The target is pyridoxamine 5'-phosphate oxidase.

Target sequence: MKKLDTTKLTDEQIEFFNSHLPYMATVNANGVPQVGPKASLKAIDASTIQYLEKTKSTAYANLKNGSVAAIVVADVPTHKAFRVLGHAEIHEGDDYAKKIVSGTDTPEAFVVNIKIEEIDA

Starting nanobody, numbered sequentially along the chain: EVQLVESGGGLVQPGRSLTLSCAASGFSISDYYMGWYRQAPGKQRELVAAIATQGTRYADSVKGRFTISRDNAKNSIYLQMNSLRPEDTALYYCAAVDDDSLEPYWGQGTQVTVSS

Backbone model:
Amino acid sequence: MKKLDTTKLTDEQIEFFNSHLPYMATVNANGVPQVGPKASLKAIDASTIQYLEKTKSTAYANLKNGSVAAIVVADVPTHKAFRVLGHAEIHEGDDYAKKIVSGTDTPEAFVVNIKIEEIDA
Amino acid sequence: EVQLVESGGGLVQPGRSLTLSCAASGFSISDYYMGWYRQAPGKQRELVAAIATQGTRYADSVKGRFTISRDNAKNSIYLQMNSLRPEDTALYYCAAVDDDSLEPYWGQGTQVTVSS
């Protein structure tokens, strides 16, 4: 993979992201990494990957403490993949979050927006 | 306790249709990455169809014939299988991936047999 000259996803990358299972890596203050699937991650536009935080996970704690997020999506049979890096813009029950979670089955969820700073493809 | 229960499999003639169902309990499916996988005898388990938060994905061999769908009110996903062929014969599994889970939840599978 190489770093792209853009921080904006193409329409094809958005569709690819939204149809595959993303994995997100974060680090704590001691440099200990954590990585796992985040099934609720979605590209909501060319610059933002959003997920709903329902469990206040280790990944959430790391993001709230300023961790970078590294998010990869891959399709092994076709050998296609890309990765995004960014930092979280966190919405805990504010007006923005209420609009997003209203009418869902998890209306108390926090909204996490990862703002894309780097795309590796 | 998290459970996935598949149903709707059976013996059908080529060209016919079946609908598979997967009822989930112990969690709400609305934010899960879910899918249908199949395994024929002597072959590796393969993805048939997946449904993410805003998109669907199909194996090339089933595009245009199979449709995955989600009904959050019934906490279930479905696989509509049209124009069935003998090569679709397999044990079909439902799978769900939670956030931060290192292992998917799997159902026990439902057998689909397509033969004349």

All structures and binding effects here are predictions from computer-built interfaces, not measurements.

## Step 1: Arg57→Gln + Asp99→Ser

The binder's Arg57, in CDR2, hydrogen-bonds to target His20 and forms a salt bridge with target Asp75. Its Asp99, in CDR3, rests against target Lys38 and bonds to the target backbone at Ala39.

Predicted binding is far weaker than for the starting design, and the variant cannot be placed reliably. Losing charge complementarity is a plausible cause, though either replacement could be responsible.

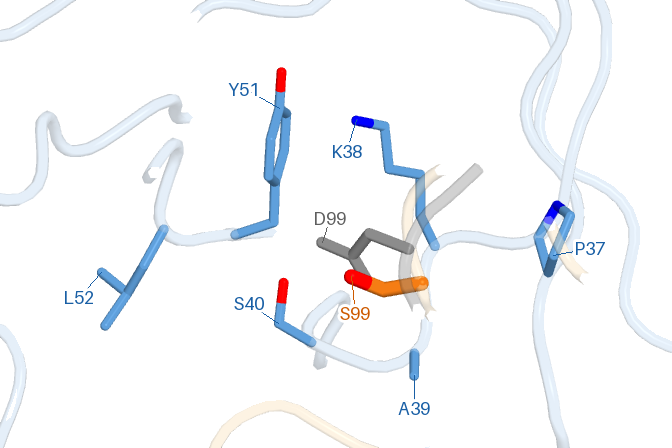
Asp99→Ser, overlaid on the earlier pose, with the old side chain gray, the new one orange and target Pro37 to Ser40, Tyr51 and Leu52 blue. These views use one predicted model apiece and draw its polar contacts as dashes; only those that persist from model to model count as bonds in the text.

## Step 2: Ser30→Arg + Asp98→Gly

Ser30, in CDR1, hydrogen-bonds to target Asp105, while Asp98, in CDR3, only grazes target Pro37.

This variant scores far above the start and becomes the best design so far. Arg30 forms a salt bridge with Asp105, and binder Gln54 gains a hydrogen bond to target Asn18. Gly98 makes little contact but may let CDR3 settle against the target. The two contributions cannot be separated.

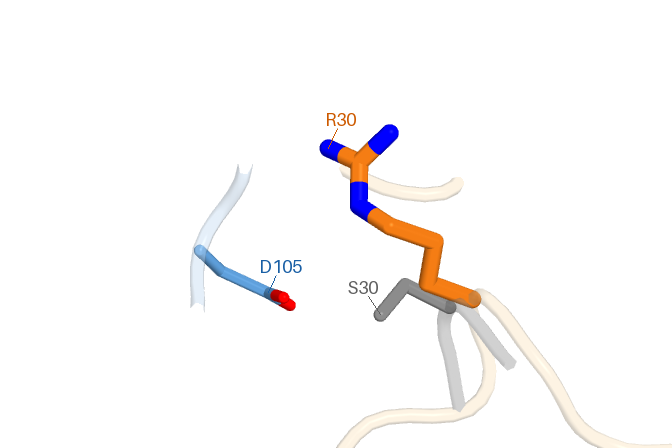
Ser30→Arg beside target Asp105.

## Step 3: Asp99→Tyr

Asp99 now bonds to the target's Ala39 backbone and to both backbone and side chain of Ser40, while still lying against Lys38.

The modelled interface deteriorates sharply, leaving no dependable pose. A bulky ring probably cannot fit where the short carboxylate makes these bonds.

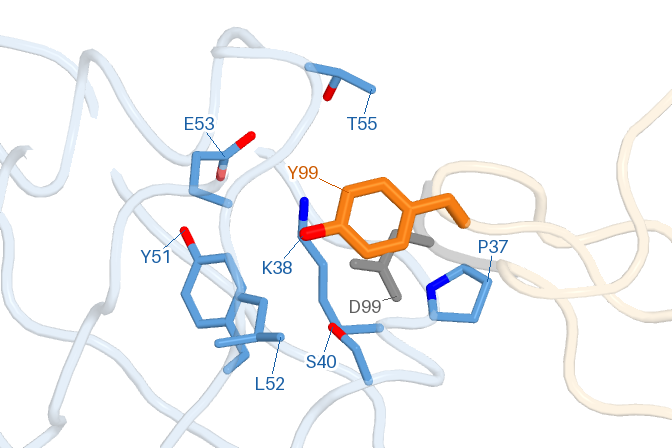
Asp99→Tyr among target Pro37, Lys38, Ser40, Tyr51 and Leu52.

## Step 4: Thr53→Val

Thr53, in CDR2, sits loosely near target Asn18 and the stretch from Ala39 to Lys42.

Valine is expected to help and is carried forward. It packs against target Asn18, Ser40 and Lys42, and binder Gln54 adds a backbone hydrogen bond with Asn18. Exchanging a hydroxyl for a methyl keeps the branched shape and may avoid burying a polar group that has no partner on the target.

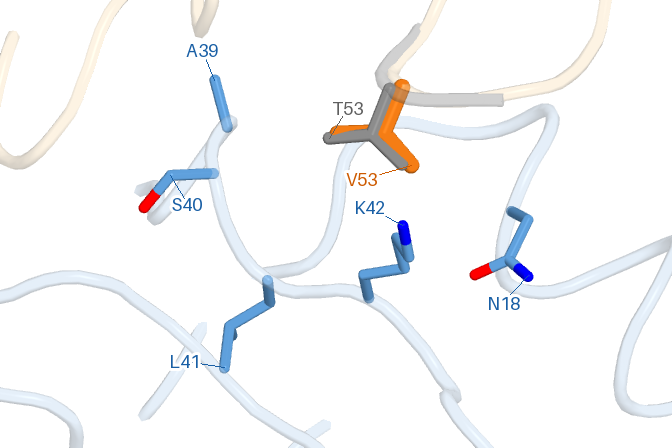
Thr53→Val with target Asn18 and Ala39 to Lys42.

## Step 5: Tyr33→Phe

The ring of Tyr33, in CDR1, lies against target His20 and Leu21.

Phenylalanine scores below the best design so far. It keeps both contacts, so they do not explain the drop. The hydroxyl may matter indirectly: binder Val53 and Gln54 lose contacts with target Asn18, although binder Arg30 and Arg57 gain others.

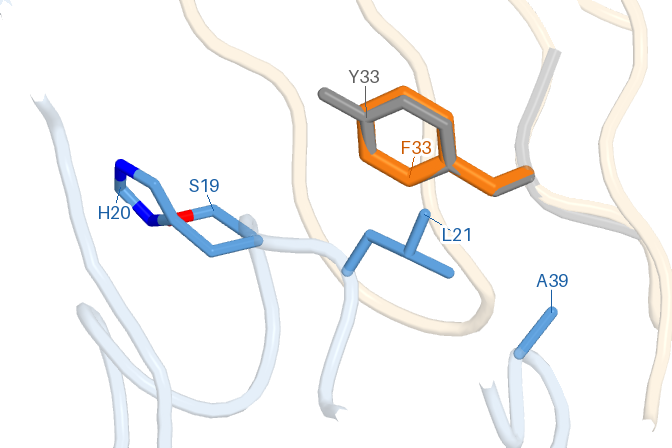
Tyr33→Phe near target Ser19, His20, Leu21 and Ala39.

## Step 6: Gly55→Ala

Gly55, in CDR2, shares a backbone-to-backbone hydrogen bond with target Asn18.

With alanine, predicted binding is much weaker. Ala55 touches target Ser19, but the backbone bonds from binder positions 54 and 55 to Asn18 both disappear. The loop probably needs the close approach or backbone angles that glycine permits.

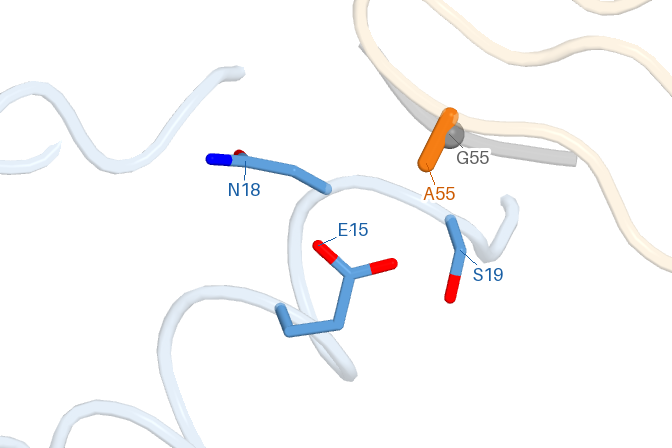
Gly55→Ala with target Glu15, Asn18 and Ser19.

## Step 7: Arg30→Ser + Gln54→Gly

Arg30 pairs its charge with target Asp105. Gln54, in CDR2, hydrogen-bonds to target Asn18 and leans on target Lys42.

The modelled interface improves, and both replacements are kept. Ser30 regains its hydrogen bond to Asp105, Gly54 makes little contact, and binder Arg57 gains a bond to the backbone of target Ser19. Added flexibility in CDR2 may outweigh the lost contacts, but neither replacement is tested alone.

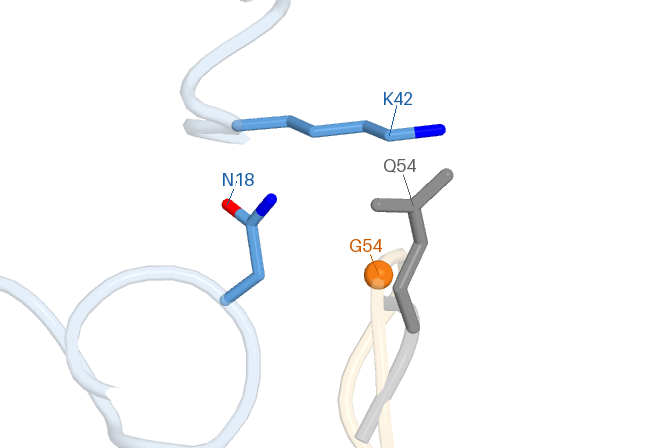
Gln54→Gly beside target Asn18 and Lys42.

## Step 8: Asp99→Pro

Asp99 holds the target's Lys38 to Ser40 segment through packing and hydrogen bonds.

Proline is expected to hurt badly. It only brushes this segment, and its ring cannot accept hydrogen bonds. The disturbance seems to spread: binder Asp100 loses its backbone bond to target Pro37 and, despite a new bond to target Thr55, sits near the like charge of target Glu53.

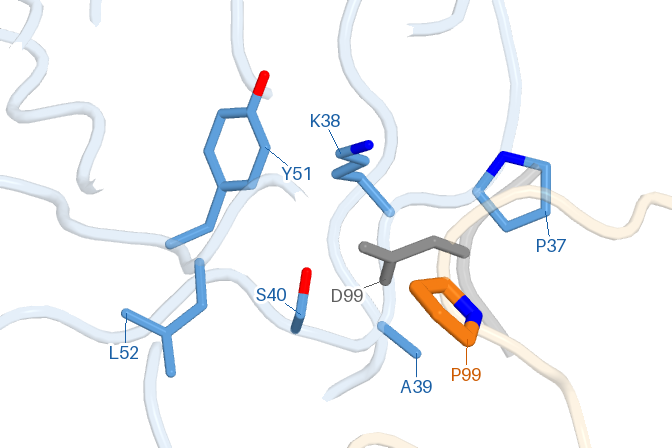
Asp99→Pro with target Pro37 to Ser40, Tyr51 and Leu52.

## Step 9: Gly55→Leu

Gly55 still bonds through its backbone to target Asn18.

The leucine variant scores far below the best design so far and yields no trustworthy pose. Together with the alanine result, this suggests that the position has little tolerance for a side chain.

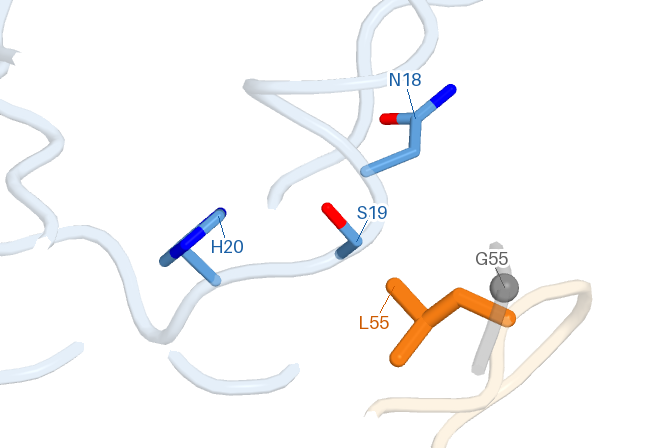
Gly55→Leu near target Asn18, Ser19 and His20.

## Step 10: Gly54→Tyr

Gly54 has only faint contact with target Asn18 and Lys42.

Predicted binding falls steeply. Tyr54 packs against both residues, but binder Val53 loses its packing with target Ser40 and Lys42, as does binder Arg57 with target Ser19. The ring appears to make its contacts by displacing its neighbours.

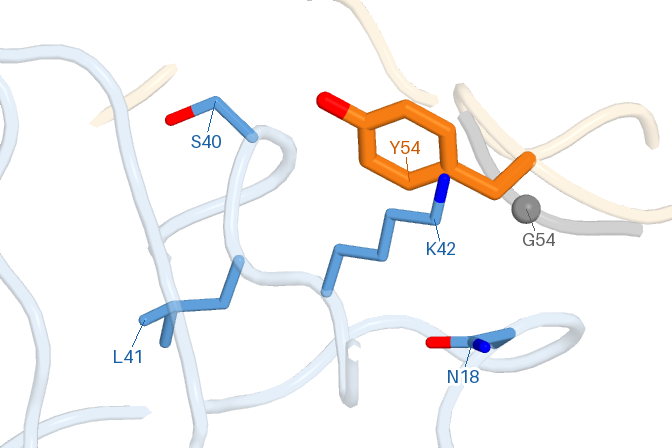
Gly54→Tyr with target Asn18 and Ser40 to Lys42.

## Step 11: Asp99→Gln

Asp99 places a negative charge beside target Lys38 while bonding to target Ala39 and Ser40.

The modelled interface deteriorates. Gln99 keeps most contacts, and binder Gly98 gains a backbone bond to Ala39, but the bond to the Ser40 backbone is gone. The extra length, the missing charge or both may account for the loss.

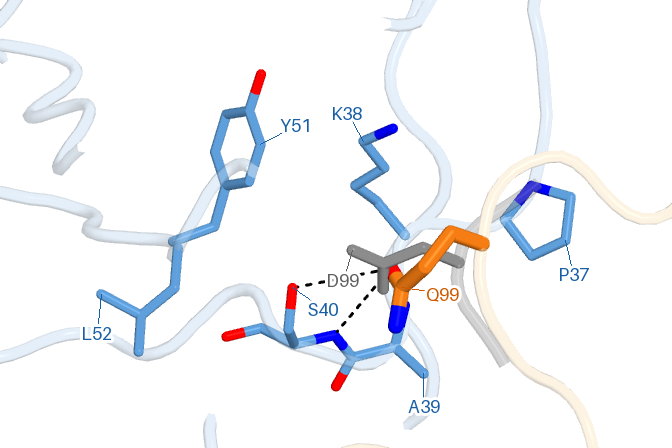
Asp99→Gln among target Pro37 to Ser40, Tyr51 and Leu52.

## Step 12: Asp31→Glu + Asp99→Asn

Asp31, in CDR1, touches target Ser40 and forms a salt bridge with target Lys54. Asp99 engages target Lys38 to Ser40.

Together these replacements are expected to hurt. Glu31 touches Lys54 without the salt bridge, while Asn99 keeps aspartate's hydrogen bonds and adds one to the backbone of target Leu52. Poorer electrostatic pairing at either position could explain the result.

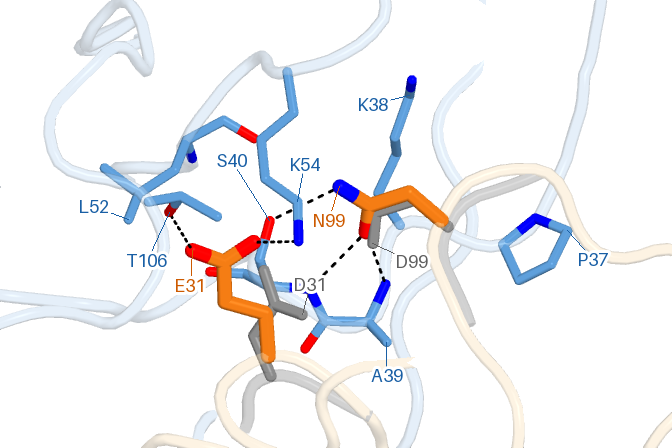
Asp31→Glu + Asp99→Asn with target Pro37 to Ser40, Leu52 and Lys54.

## Step 13: Ala52→Val

Ala52, in CDR2, sits against target Ser19.

Predicted binding is weaker with valine. The Ser19 contact remains, but binder Tyr33 no longer packs against target His20. The branched side chain may crowd a spot that a methyl group already fills.

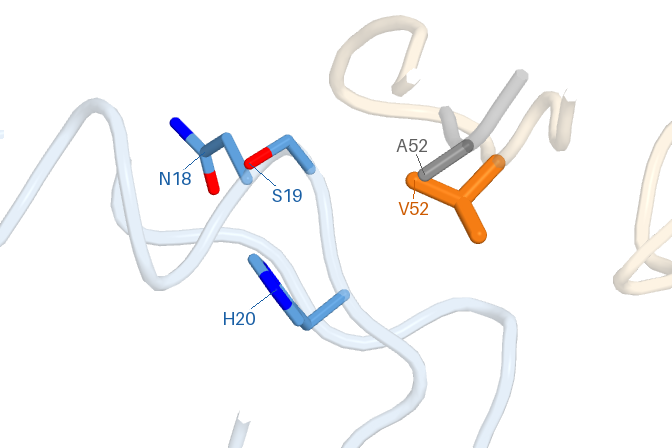
Ala52→Val beside target Asn18, Ser19 and His20.

## Step 14: Ser101→Gln

Ser101, in CDR3, lies at the interface's edge, just reaching target Pro37.

Glutamine scores above serine, making this the best design so far. Gln101 is equally peripheral, and the contacts offer no explanation for the gain.

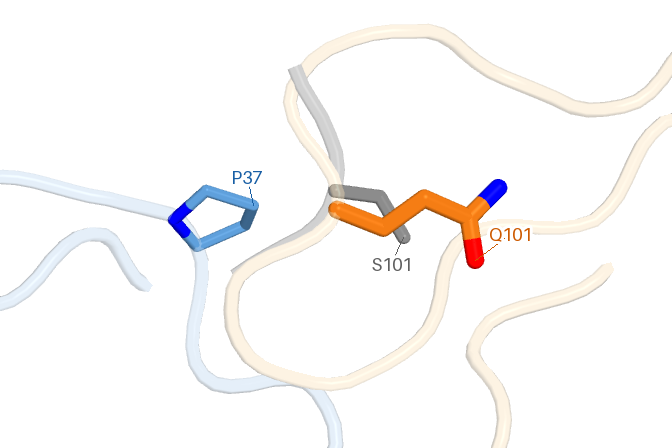
Ser101→Gln near target Pro37.

## Step 15: Asp31→Val + Gln101→Val

Asp31 contacts target Ser40 and pairs with target Lys54, whereas Gln101 skims target Pro37.

The pair weakens predicted binding. Val31 loses the salt bridge and most of the packing, and Val101 stays marginal. The missing charge pair is a likely cause, consistent with step 12, though position 101 may contribute.

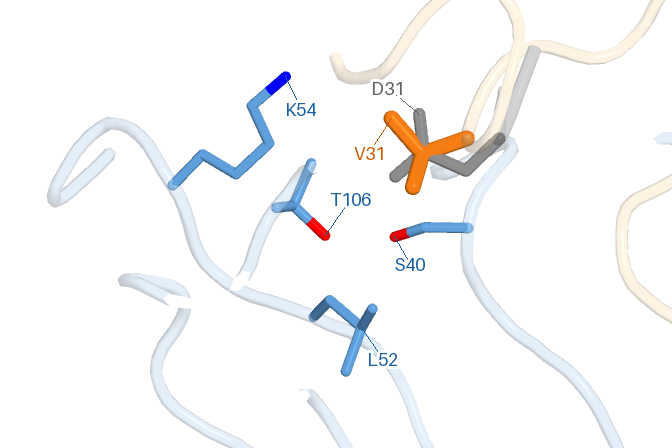
Asp31→Val with target Ser40, Leu52, Lys54 and Thr106.

## Step 16: Gln101→Trp

Gln101 makes only glancing contact with target Pro37.

Tryptophan scores far below glutamine. It too hardly reaches Pro37, and binder Gly54 even gains a backbone bond to target Asn18, so the contacts leave this large drop unexplained.

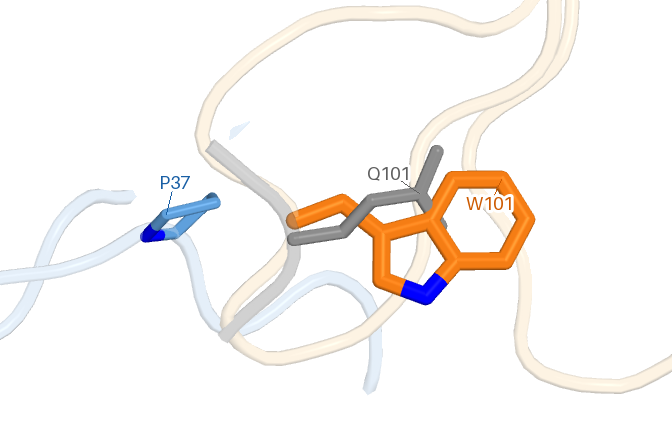
Gln101→Trp near target Pro37.

## Step 17: Thr56→Ser + Arg57→Phe

In CDR2, Thr56 lightly touches target Ser19. Arg57 hydrogen-bonds to the target's Ser19 backbone and His20, and forms a salt bridge with its Asp75.

The modelled interface deteriorates. Ser56 remains peripheral, while Phe57 packs against His20 and Asp75 with none of arginine's polar bonds. Their loss is the likelier cause, although the replacements are not tested separately.

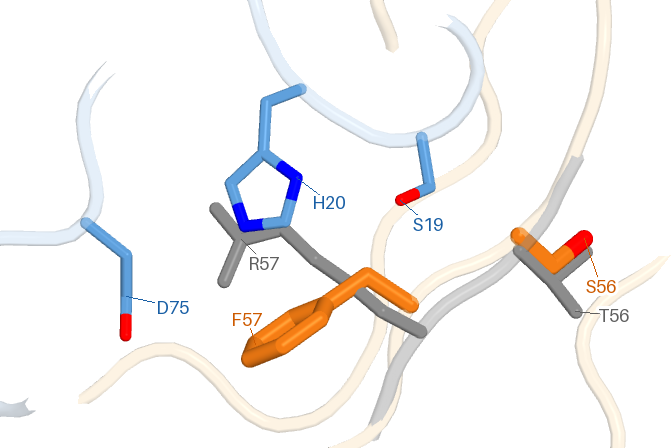
Thr56→Ser + Arg57→Phe with target Ser19, His20 and Asp75.

## What the predictions favor

The best design overall comes from step 14. It carries Thr53→Val + Gln54→Gly + Asp98→Gly + Ser101→Gln, scores far above the start and has a confidently modelled interface.

Its sequence: EVQLVESGGGLVQPGRSLTLSCAASGFSISDYYMGWYRQAPGKQRELVAAIAVGGTRYADSVKGRFTISRDNAKNSIYLQMNSLRPEDTALYYCAAVGDDQLEPYWGQGTQVTVSS

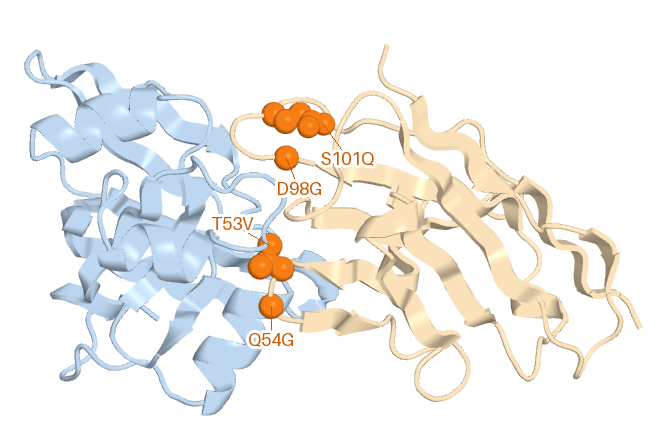
The final complex, with the target pale blue, the binder pale orange and side chains that differ from the start as orange spheres.

The predictions favor a binder that matches the target's charges and exposed backbone. Binder Asp99, bonded to target Ala39 and Ser40, scores above every alternative tried, suggesting a need for a short, acidic side chain. Binder Asp31, Arg57 and Asp100 pair with target Lys54, Asp75 and Lys38 respectively, though the first two are changed only alongside other positions and Asp100 is never varied. Binder Ser28 and Ser30 offer hydrogen bonds to target Asp105.

Packing comes from binder Tyr33, preferred over phenylalanine, and from the compact, nonpolar Ala52, Val53 and the untested Val97. Glycine is favored at binder position 55, and at 54 and 98 it belongs to improving pairs. Glutamine is preferred at 101, for unclear reasons.

The changes to avoid are added bulk at binder positions 52, 54 and 55, tyrosine or proline at 99, tryptophan at 101, and probably any loss of the salt bridges at 31 and 57.